Fitting a helical minibinder to a viral DUF2493 protein

How do you get a small protein to hold on to a surface that mixes oily, polar and charged side chains? Covering the oily ones is generally favorable, but a polar group that gives up its water needs a new partner. That is the problem at our site, which spans helices, strands and loops of a DUF2493 domain-containing protein from Megamimivirinae.

Here is the target: MLRLGIIGTAGRKPQDYDVLSAEHMEWMADNIKSYIIHVLQTTTDNIILVSGGSAWADHVAVQLYLQENFGGLELYLPTIFDTKNKKFANTHEGRTLNFLHSKCAEKTKCDVFHELYKVVSNPNVKVVVKRGFFPRNTLISQNCDHLIAFTFGEYAPTDGGTYDTWKKTTHNNKIHFSLCDA

And here is our 65-residue starting binder: NKEEILYAIKNIALFLAIAVDKYVKMLIEGGLSKEEEAETIYKLEKAIMSFGRQIKELIIELKKV

Structure prediction before any mutation:
């Protein structure tokens, strides 16, 4: 099975958040499935999705795993997701993720915390916790055979955590989709 | 390595071809006259340019190896 990493915007920048929508989530999902068909030339049951557990782009991988028959899901989290309270732990990283996910839930009208709870509680989902956003990004870059990035950059990720993972991914099986084209 | 860059170029070219096919179909065949058809064409043009730039950057990297 191939490991397909999904990275991209988490909606941190106000100008990005202002335009992000449920339609963007669907657009990202459609392009991921197109990549599997045209590039990987296989079916979803042969694909392990890899996600950092952040809002928007990362969360599309979670939704796809829940909605479709994927071969697996691997979550590389920068802090613990507390399944009792159905939110990330009260750490700097956890507060950031809880905030961004709550904003994503508001705009998409999806219960994203319940979706996270379902995958983290699933014994067939691999969950790895590596404290900190950048150390977690290193694990993602080392554990993907292919990488898809969704940012508002014109042709590549340009900054932030998505750029960090992108530049750390030394193989060339990576493609950028500009959210400006959605 | 060189082989990985070549495969990356090929993989992105598949999405360029998809965007070009949709673009040509919209311009030549027309079909439905809708008020958002112009925005769709513009977005396809931007996607074509984005994939083209990604391939260009990979060709530059290929020449370094």
């Amino acid at each position: 099975m191939l490991r397909l990493g999904i990275i991209g915007t988490a909606g941190r920048k106000p100008q990005d958040y202002d335009v992000l929508s449920a339609e963007h989530m669907e657009w990202m999902a459609d392009n991921i499935k197109s990549y599997i068909i045209h590039v990987l030339q296989t079916t979803t049951d042969n694909i392990i999705l890899v996600s950092g557990g952040s809002a928007w782009a990362d969360h599309v991988a979670v939704q796809l795993y829940l909605q479709e028959n994927f071969g697996g899901l691997e979550l590389y989290l920068p802090t613990i997701f507390d399944t009792k309270n159905k939110k990330f732990a009260n750490t700097h990283e956890g507060r950031t993720l809880n905030f961004l996910h709550s904003k994503c839930a508001e705009k998409t009208k999806c219960d994203v915390f319940h979706e996270l709870y379902k995958v983290v509680s699933n014994p067939n989902v691999k969950v790895v916790v590596k404290r900190g956003f950048f150390p977690r990004n290193t694990l993602i870059s080392q554990n993907c055979d292919h990488l898809i990035a969704f940012t508002f950059g014109e042709y590549a990720p340009t900054d932030g955590g998505t750029y960090d993972t992108w530049k750390k991914t030394t193989h060339n099986n990576k493609i950028h989709f500009s959210l400006c084209d959605a | 390595n060189k082989e990985e860059i070549l495969y990356a170029i090929k993989n992105i070219a598949l999405f360029l071809a998809i965007a070009v096919d949709k673009y040509v179909k919209m311009l030549i065949e027309g079909g439905l006259s809708k008020e958002e058809e112009a925005e769709t064409i513009y977005k396809l043009e931007k996607a074509i340019m984005s994939f083209g730039r990604q391939i260009k950057e990979l060709i530059i990297e290929l020449k370094k190896v």

The binder faces the site with two helices. Each round mutates the working design, meaning the best so far, and is compared with it. All structures and binding effects are computed estimates, untested by experiment.

Round 1. We begin on the binder's second helix with K43->R, S50->G and E57->D. K43 and S50 hydrogen-bond to the target backbone at A182 and E154, respectively, while S50 and E57 touch target Y155. The variant ranks far lower, and the model cannot place it reliably. Glycine may loosen the helix as well as removing serine's hydroxyl, but we cannot separate the three mutations.

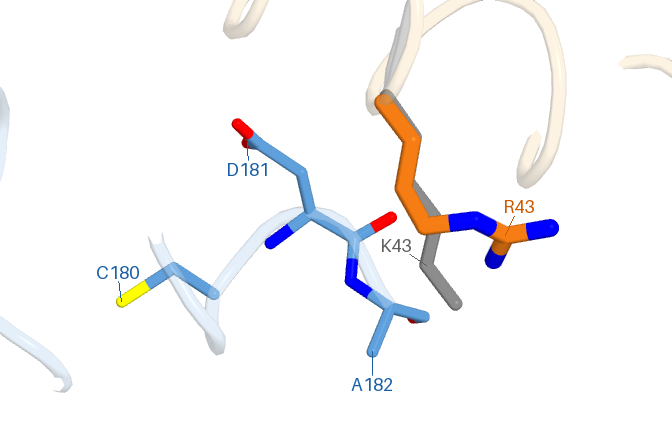
K43->R overlaid on the earlier pose near target C180, D181 and A182, with the old side chain gray, the new one orange and target residues blue. The close-ups each come from a single predicted structure, whose polar contacts are dashed; the text follows the consensus of the predictions, so the two can differ.

Round 2. On the first helix, I18->Y replaces an isoleucine resting against target H38. This is predicted to boost binding greatly, and it becomes the working design. The tyrosine still touches H38 and also reaches target S34, forming a hydrogen bond. A ring tipped with a hydroxyl seems to suit this polar spot, even though binder K43 loses contacts elsewhere.

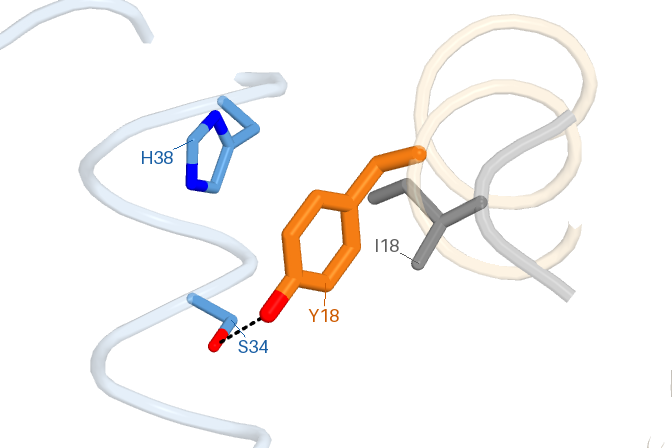
I18->Y beside target S34 and H38.

Round 3. E4->D and I12->V each remove one carbon, from side chains touching target H171 and I175, respectively. The variant is predicted to bind more weakly. Both contacts survive, and K43 regains its own, but binder L58 leaves target N172. Perhaps one or both shorter side chains fit less snugly.

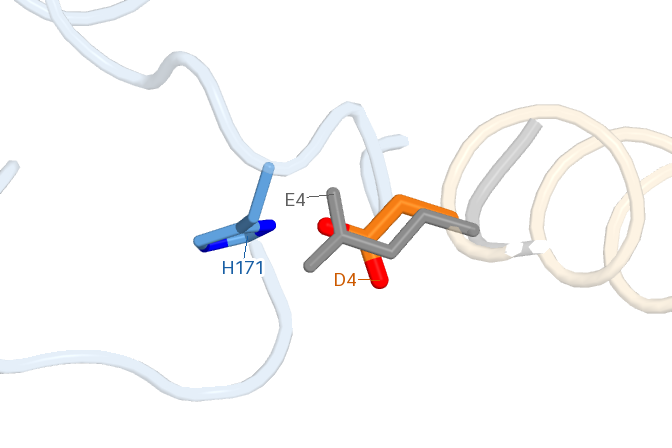
E4->D beside target H171.

Round 4. Now take I12->T, K46->R and S50->V. I12 meets target I175, K46 lies against target D181, and S50 bonds to the backbone of target E154. By the model, this combination is far less likely to bind. It yields no trustworthy arrangement, so we can only suspect the added polarity at position 12 or the missing hydroxyl at position 50.

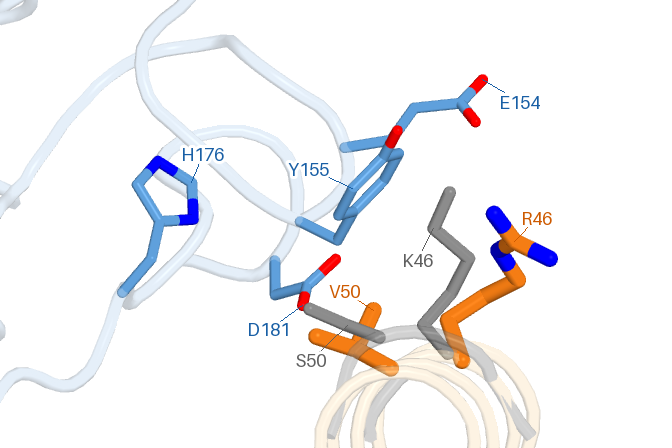
S50->V and K46->R overlaid on the earlier pose, with target E154, Y155, H176 and D181.

Round 5. F51->Y adds a hydroxyl to a second-helix ring that sits on target I175 and F177. Predicted binding diminishes sharply, and the binder's placement becomes uncertain. The likely trouble is that a hydroxyl among these oily strand residues finds too little room or no hydrogen-bond partner.

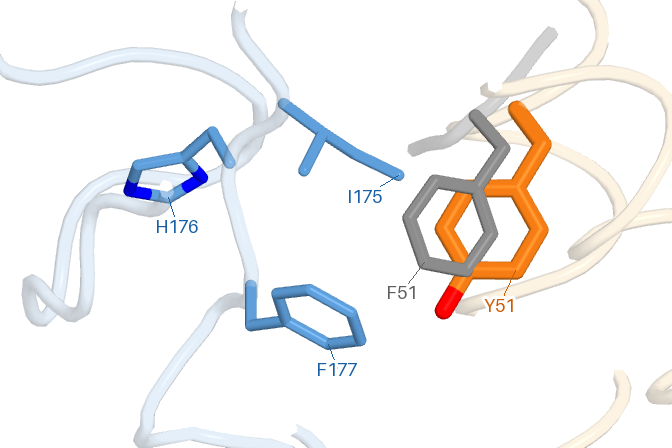
F51->Y overlaid on the earlier pose, with target I175, H176 and F177.

Round 6. K34->V changes a second-helix lysine that has no lasting contact with the target. The variant ranks about the same, so we keep the lysine. Valine makes no regular contact either, which probably explains why losing the charge matters so little.

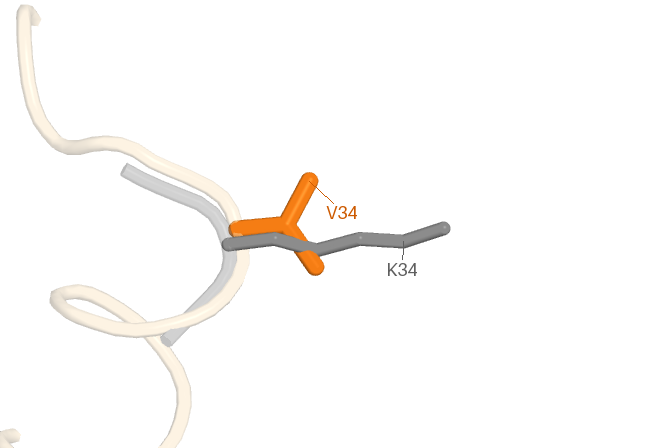
K34->V, with no target residue near enough to draw.

Round 7. Back on the first helix, L14->P replaces a leucine that only grazes target H38 and V39. The variant is predicted to bind much more weakly. Proline grazes the same residues, while binder N11 trades target V39 for Y35, N173 and K174. Proline lacks the backbone hydrogen that a helix uses for bonding, so it plausibly distorts this stretch.

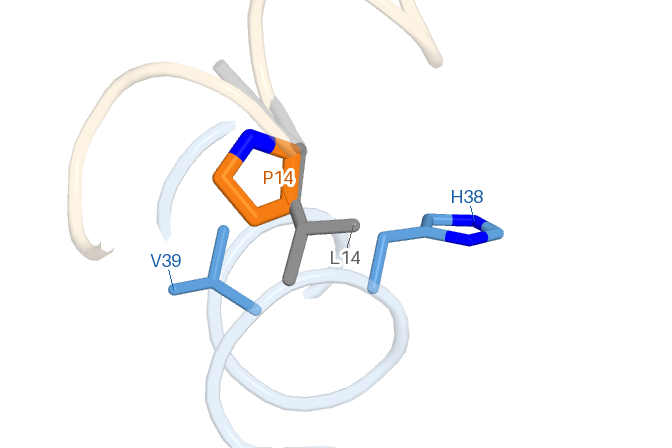
L14->P beside target H38 and V39.

Round 8. Next come L14->F and F15->N. L14 is at the margin of the interface, while F15 nestles among target S34, Y35, V39, I175 and F177. The pair ranks far lower, with no dependable model of the complex. Small, polar asparagine probably cannot replace a ring that spans the target's helix and strand, although the mutation at position 14 may contribute.

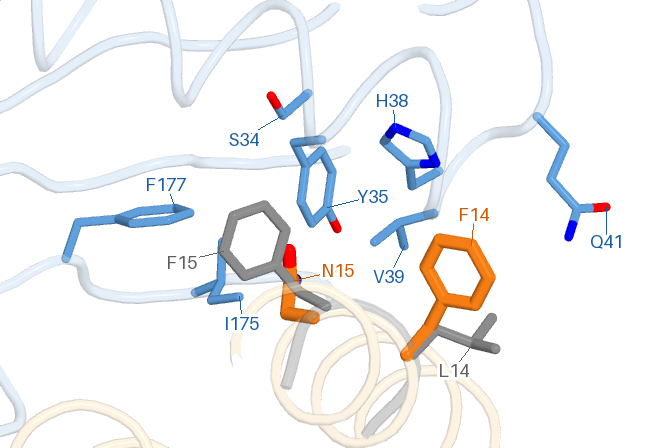
F15->N and L14->F overlaid on the earlier pose, with target residues including Y35, H38, V39, I175 and F177.

Round 9. L14->W, S50->R and Q54->Y all add bulk. L14 brushes target H38 and V39, and S50 bonds to the backbone of target E154. Q54 lies against target Y155 and H176, bonding to the latter's backbone. The model finds binding far less likely and offers no convincing placement. Crowding or lost backbone hydrogen bonds could each be responsible.

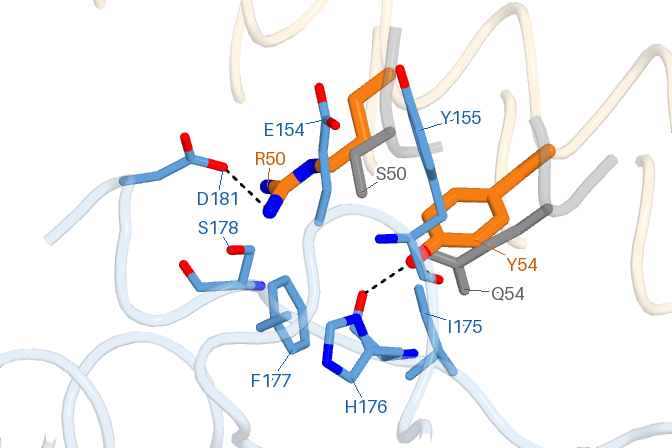
Q54->Y and S50->R, with target residues including E154, Y155 and H176.

Round 10. I12->M exchanges the branched side chain against target I175 for a longer, flexible one. It is predicted to diminish binding greatly. Methionine still touches I175, so the contacts do not explain the drop. Possibly isoleucine's shape matters as well as its oiliness.

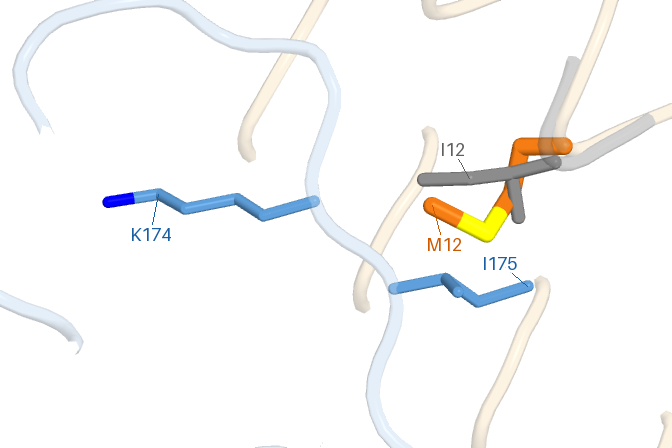
I12->M beside target K174 and I175.

Round 11. Here we have one mutation on each helix, N11->M and E57->W. N11 leans on target V39, and E57 just reaches target Y155. The variant ranks lower. Methionine keeps V39 and adds target H146, while tryptophan finds no consistent partner. The contacts give no clear cause, and either mutation could carry the cost.

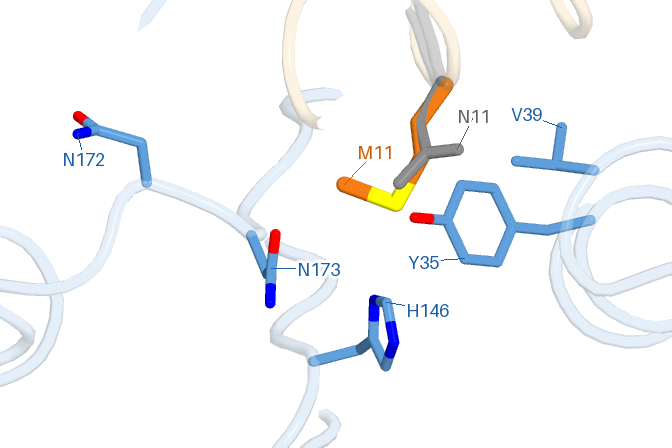
N11->M with target Y35, V39, H146, N172 and N173.

Round 12. Consider F15->H with K43->R. F15 bridges the target's helix and strand, and K43 lightly touches target D181. Predicted binding is much weaker. Histidine keeps the ring's neighbors except target S34, and arginine bonds to the backbone of target A182. A smaller, more polar ring may suit this oily patch poorly, though its effect is not isolated.

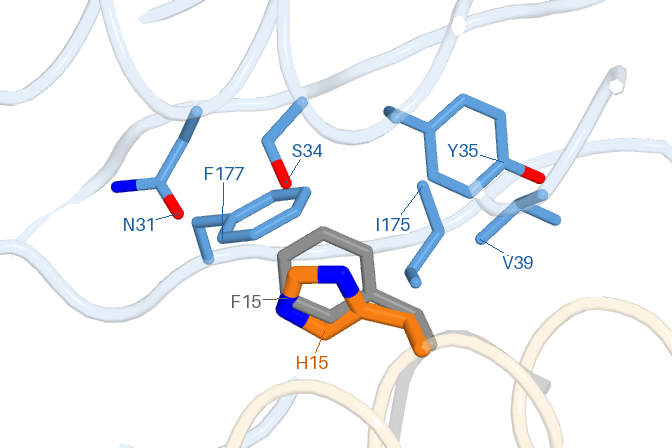
F15->H with target N31, S34, Y35, V39, I175 and F177.

Round 13. Now we combine Y7->S, A8->G and I41->K. On the first helix, A8 touches target N172, while neither its neighbor Y7 nor second-helix I41 engages the target consistently. The variant is predicted to bind more tightly, and all three mutations enter the working design. Binder S7 and N11 both hydrogen-bond to target N173, G8 skims N172 and N173, and K41 has no regular target partner. Smaller side chains may let the helix meet this polar loop more comfortably, but the gain belongs to the set.

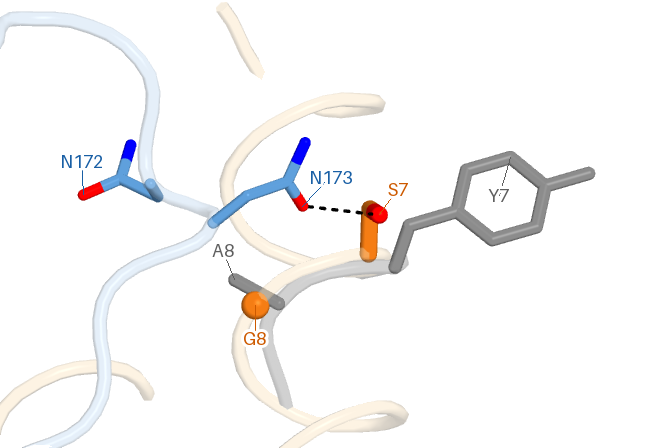
A8->G and Y7->S beside target N172 and N173.

Round 14. On the second helix, F51->N and E57->Y replace the ring over target I175 and F177 and the glutamate against target Y155. This variant ranks far lower, and its position on the target is unresolved. As in round 5, polarity at position 51 is a plausible cause, though the new tyrosine may share the blame.

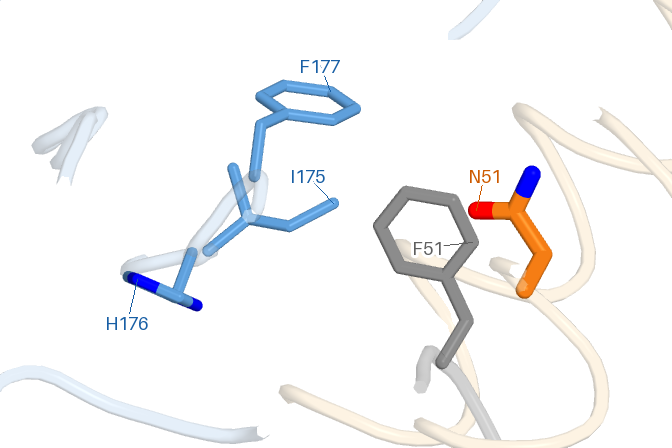
F51->N with target I175, H176 and F177.

Round 15. R53->Y replaces a second-helix arginine that lies along target Y155 and hydrogen-bonds to it. Predicted binding is essentially unchanged, so R53 stays. Tyrosine keeps the contact without the bond. Meanwhile binder K46 gains a salt bridge to target E154, S50 loses its bond there, and Q54 slips off target Y155. These changes may roughly cancel.

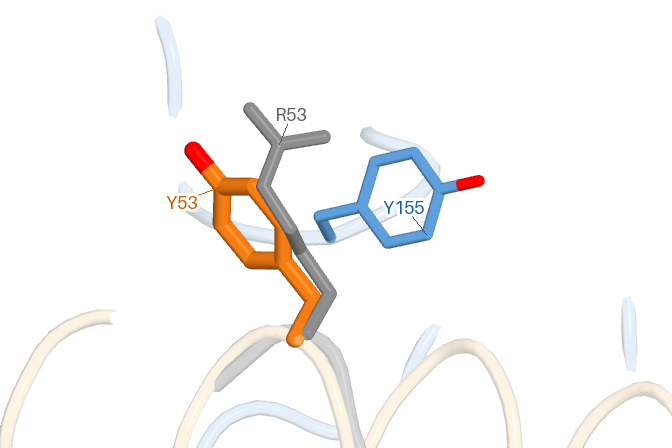
R53->Y beside target Y155.

Round 16. E4->S and K46->R change the first-helix glutamate touching target H171 and the second-helix lysine touching target D181. By the model, this variant is more likely to bind, and we carry both forward. Serine hydrogen-bonds to the backbone and side chain of target N172. Arginine forms a salt bridge with D181 and bonds to the backbone of target E154, as its broad, charged tip allows. Either mutation could supply the gain.

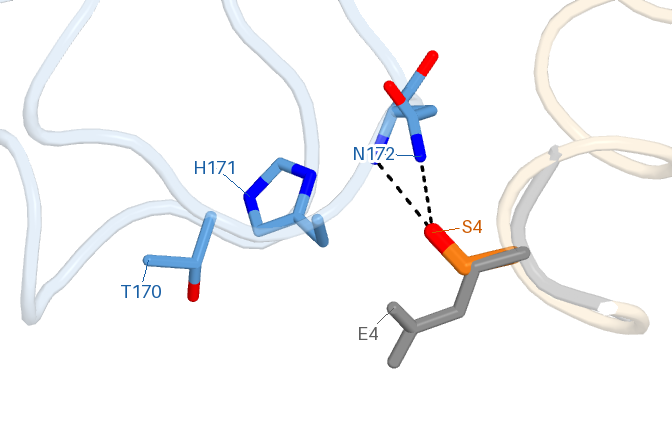
E4->S with target T170, H171 and N172.

Round 17. Take F15->L and K43->F. F15 occupies the patch around target Y35 and F177, while K43 only skirts target D181 and A182. The variant is predicted to bind far more weakly. The binder sits differently, with F43 in that patch and L15 over at target H146 and N173. Removing one ring and supplying another may encourage this rearrangement.

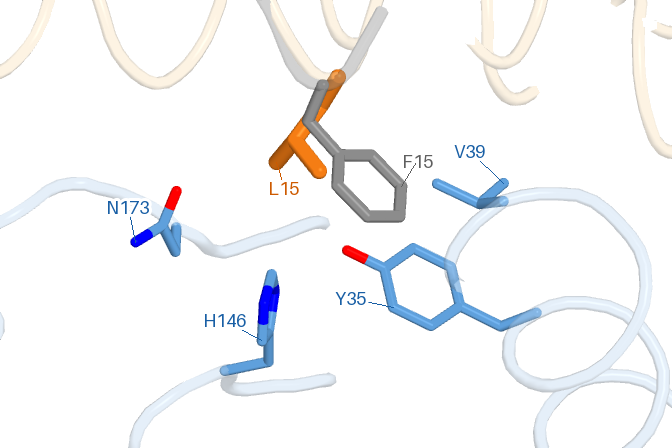
F15->L, with the earlier binder overlaid on the variant's pose, near target Y35, V39, H146 and N173.

Round 18. Here the mutations are N11->K, F15->S and K43->T. N11 touches target V39 and bonds to N173, F15 fills its oily patch, and K43 brushes target D181 and A182. The variant ranks far lower. Again the binder shifts: K11 bonds to target H171 and N172, S15 to target N173, and T43 to target S34. These bonds apparently cannot make up for what is lost, which includes the ring at position 15.

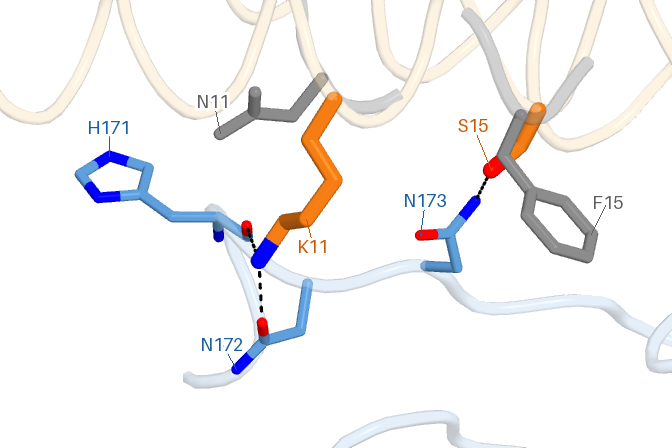
F15->S and N11->K, with the earlier binder overlaid on the variant's pose, near target H171, N172 and N173.

The best design overall is the one from round 16, which ranks far higher than the start and carries E4->S, Y7->S, A8->G, I18->Y, I41->K and K46->R.

Here is its sequence: NKESILSGIKNIALFLAYAVDKYVKMLIEGGLSKEEEAETKYKLERAIMSFGRQIKELIIELKKV

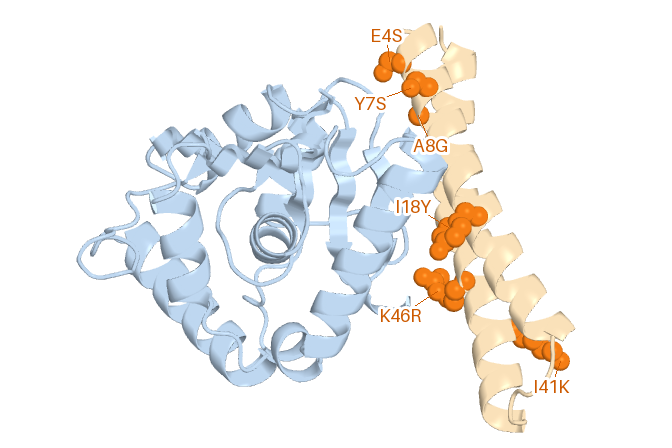
The whole final complex, with the target pale blue, the binder pale orange and side chains that differ from the start as orange spheres.

So what does this target want? The predictions favor a closely fitted, oily center, with binder I12, F15 and F51 over target I175 and F177, and F15 extending to target Y35 and V39. Beside it they favor tyrosine at position 18, reaching target S34 and H38, the only gain traced to a single mutation.

Around that center, the models favor polar side chains with specific partners. Small residues at binder positions 4, 7 and 8, along with N11, meet the target's N172 and N173 loop. On the second helix, R46 pairs with target D181, R53 meets target Y155, and S50 and Q54 bond to the target backbone. Most of this evidence comes from combined mutations, and position 53 also tolerates tyrosine.

The predictions argue against proline within the first helix, reshaping I12, adding polarity at position 51 or giving up phenylalanine at position 15. They favor preserving the oily fit and building hydrogen bonds around its edge.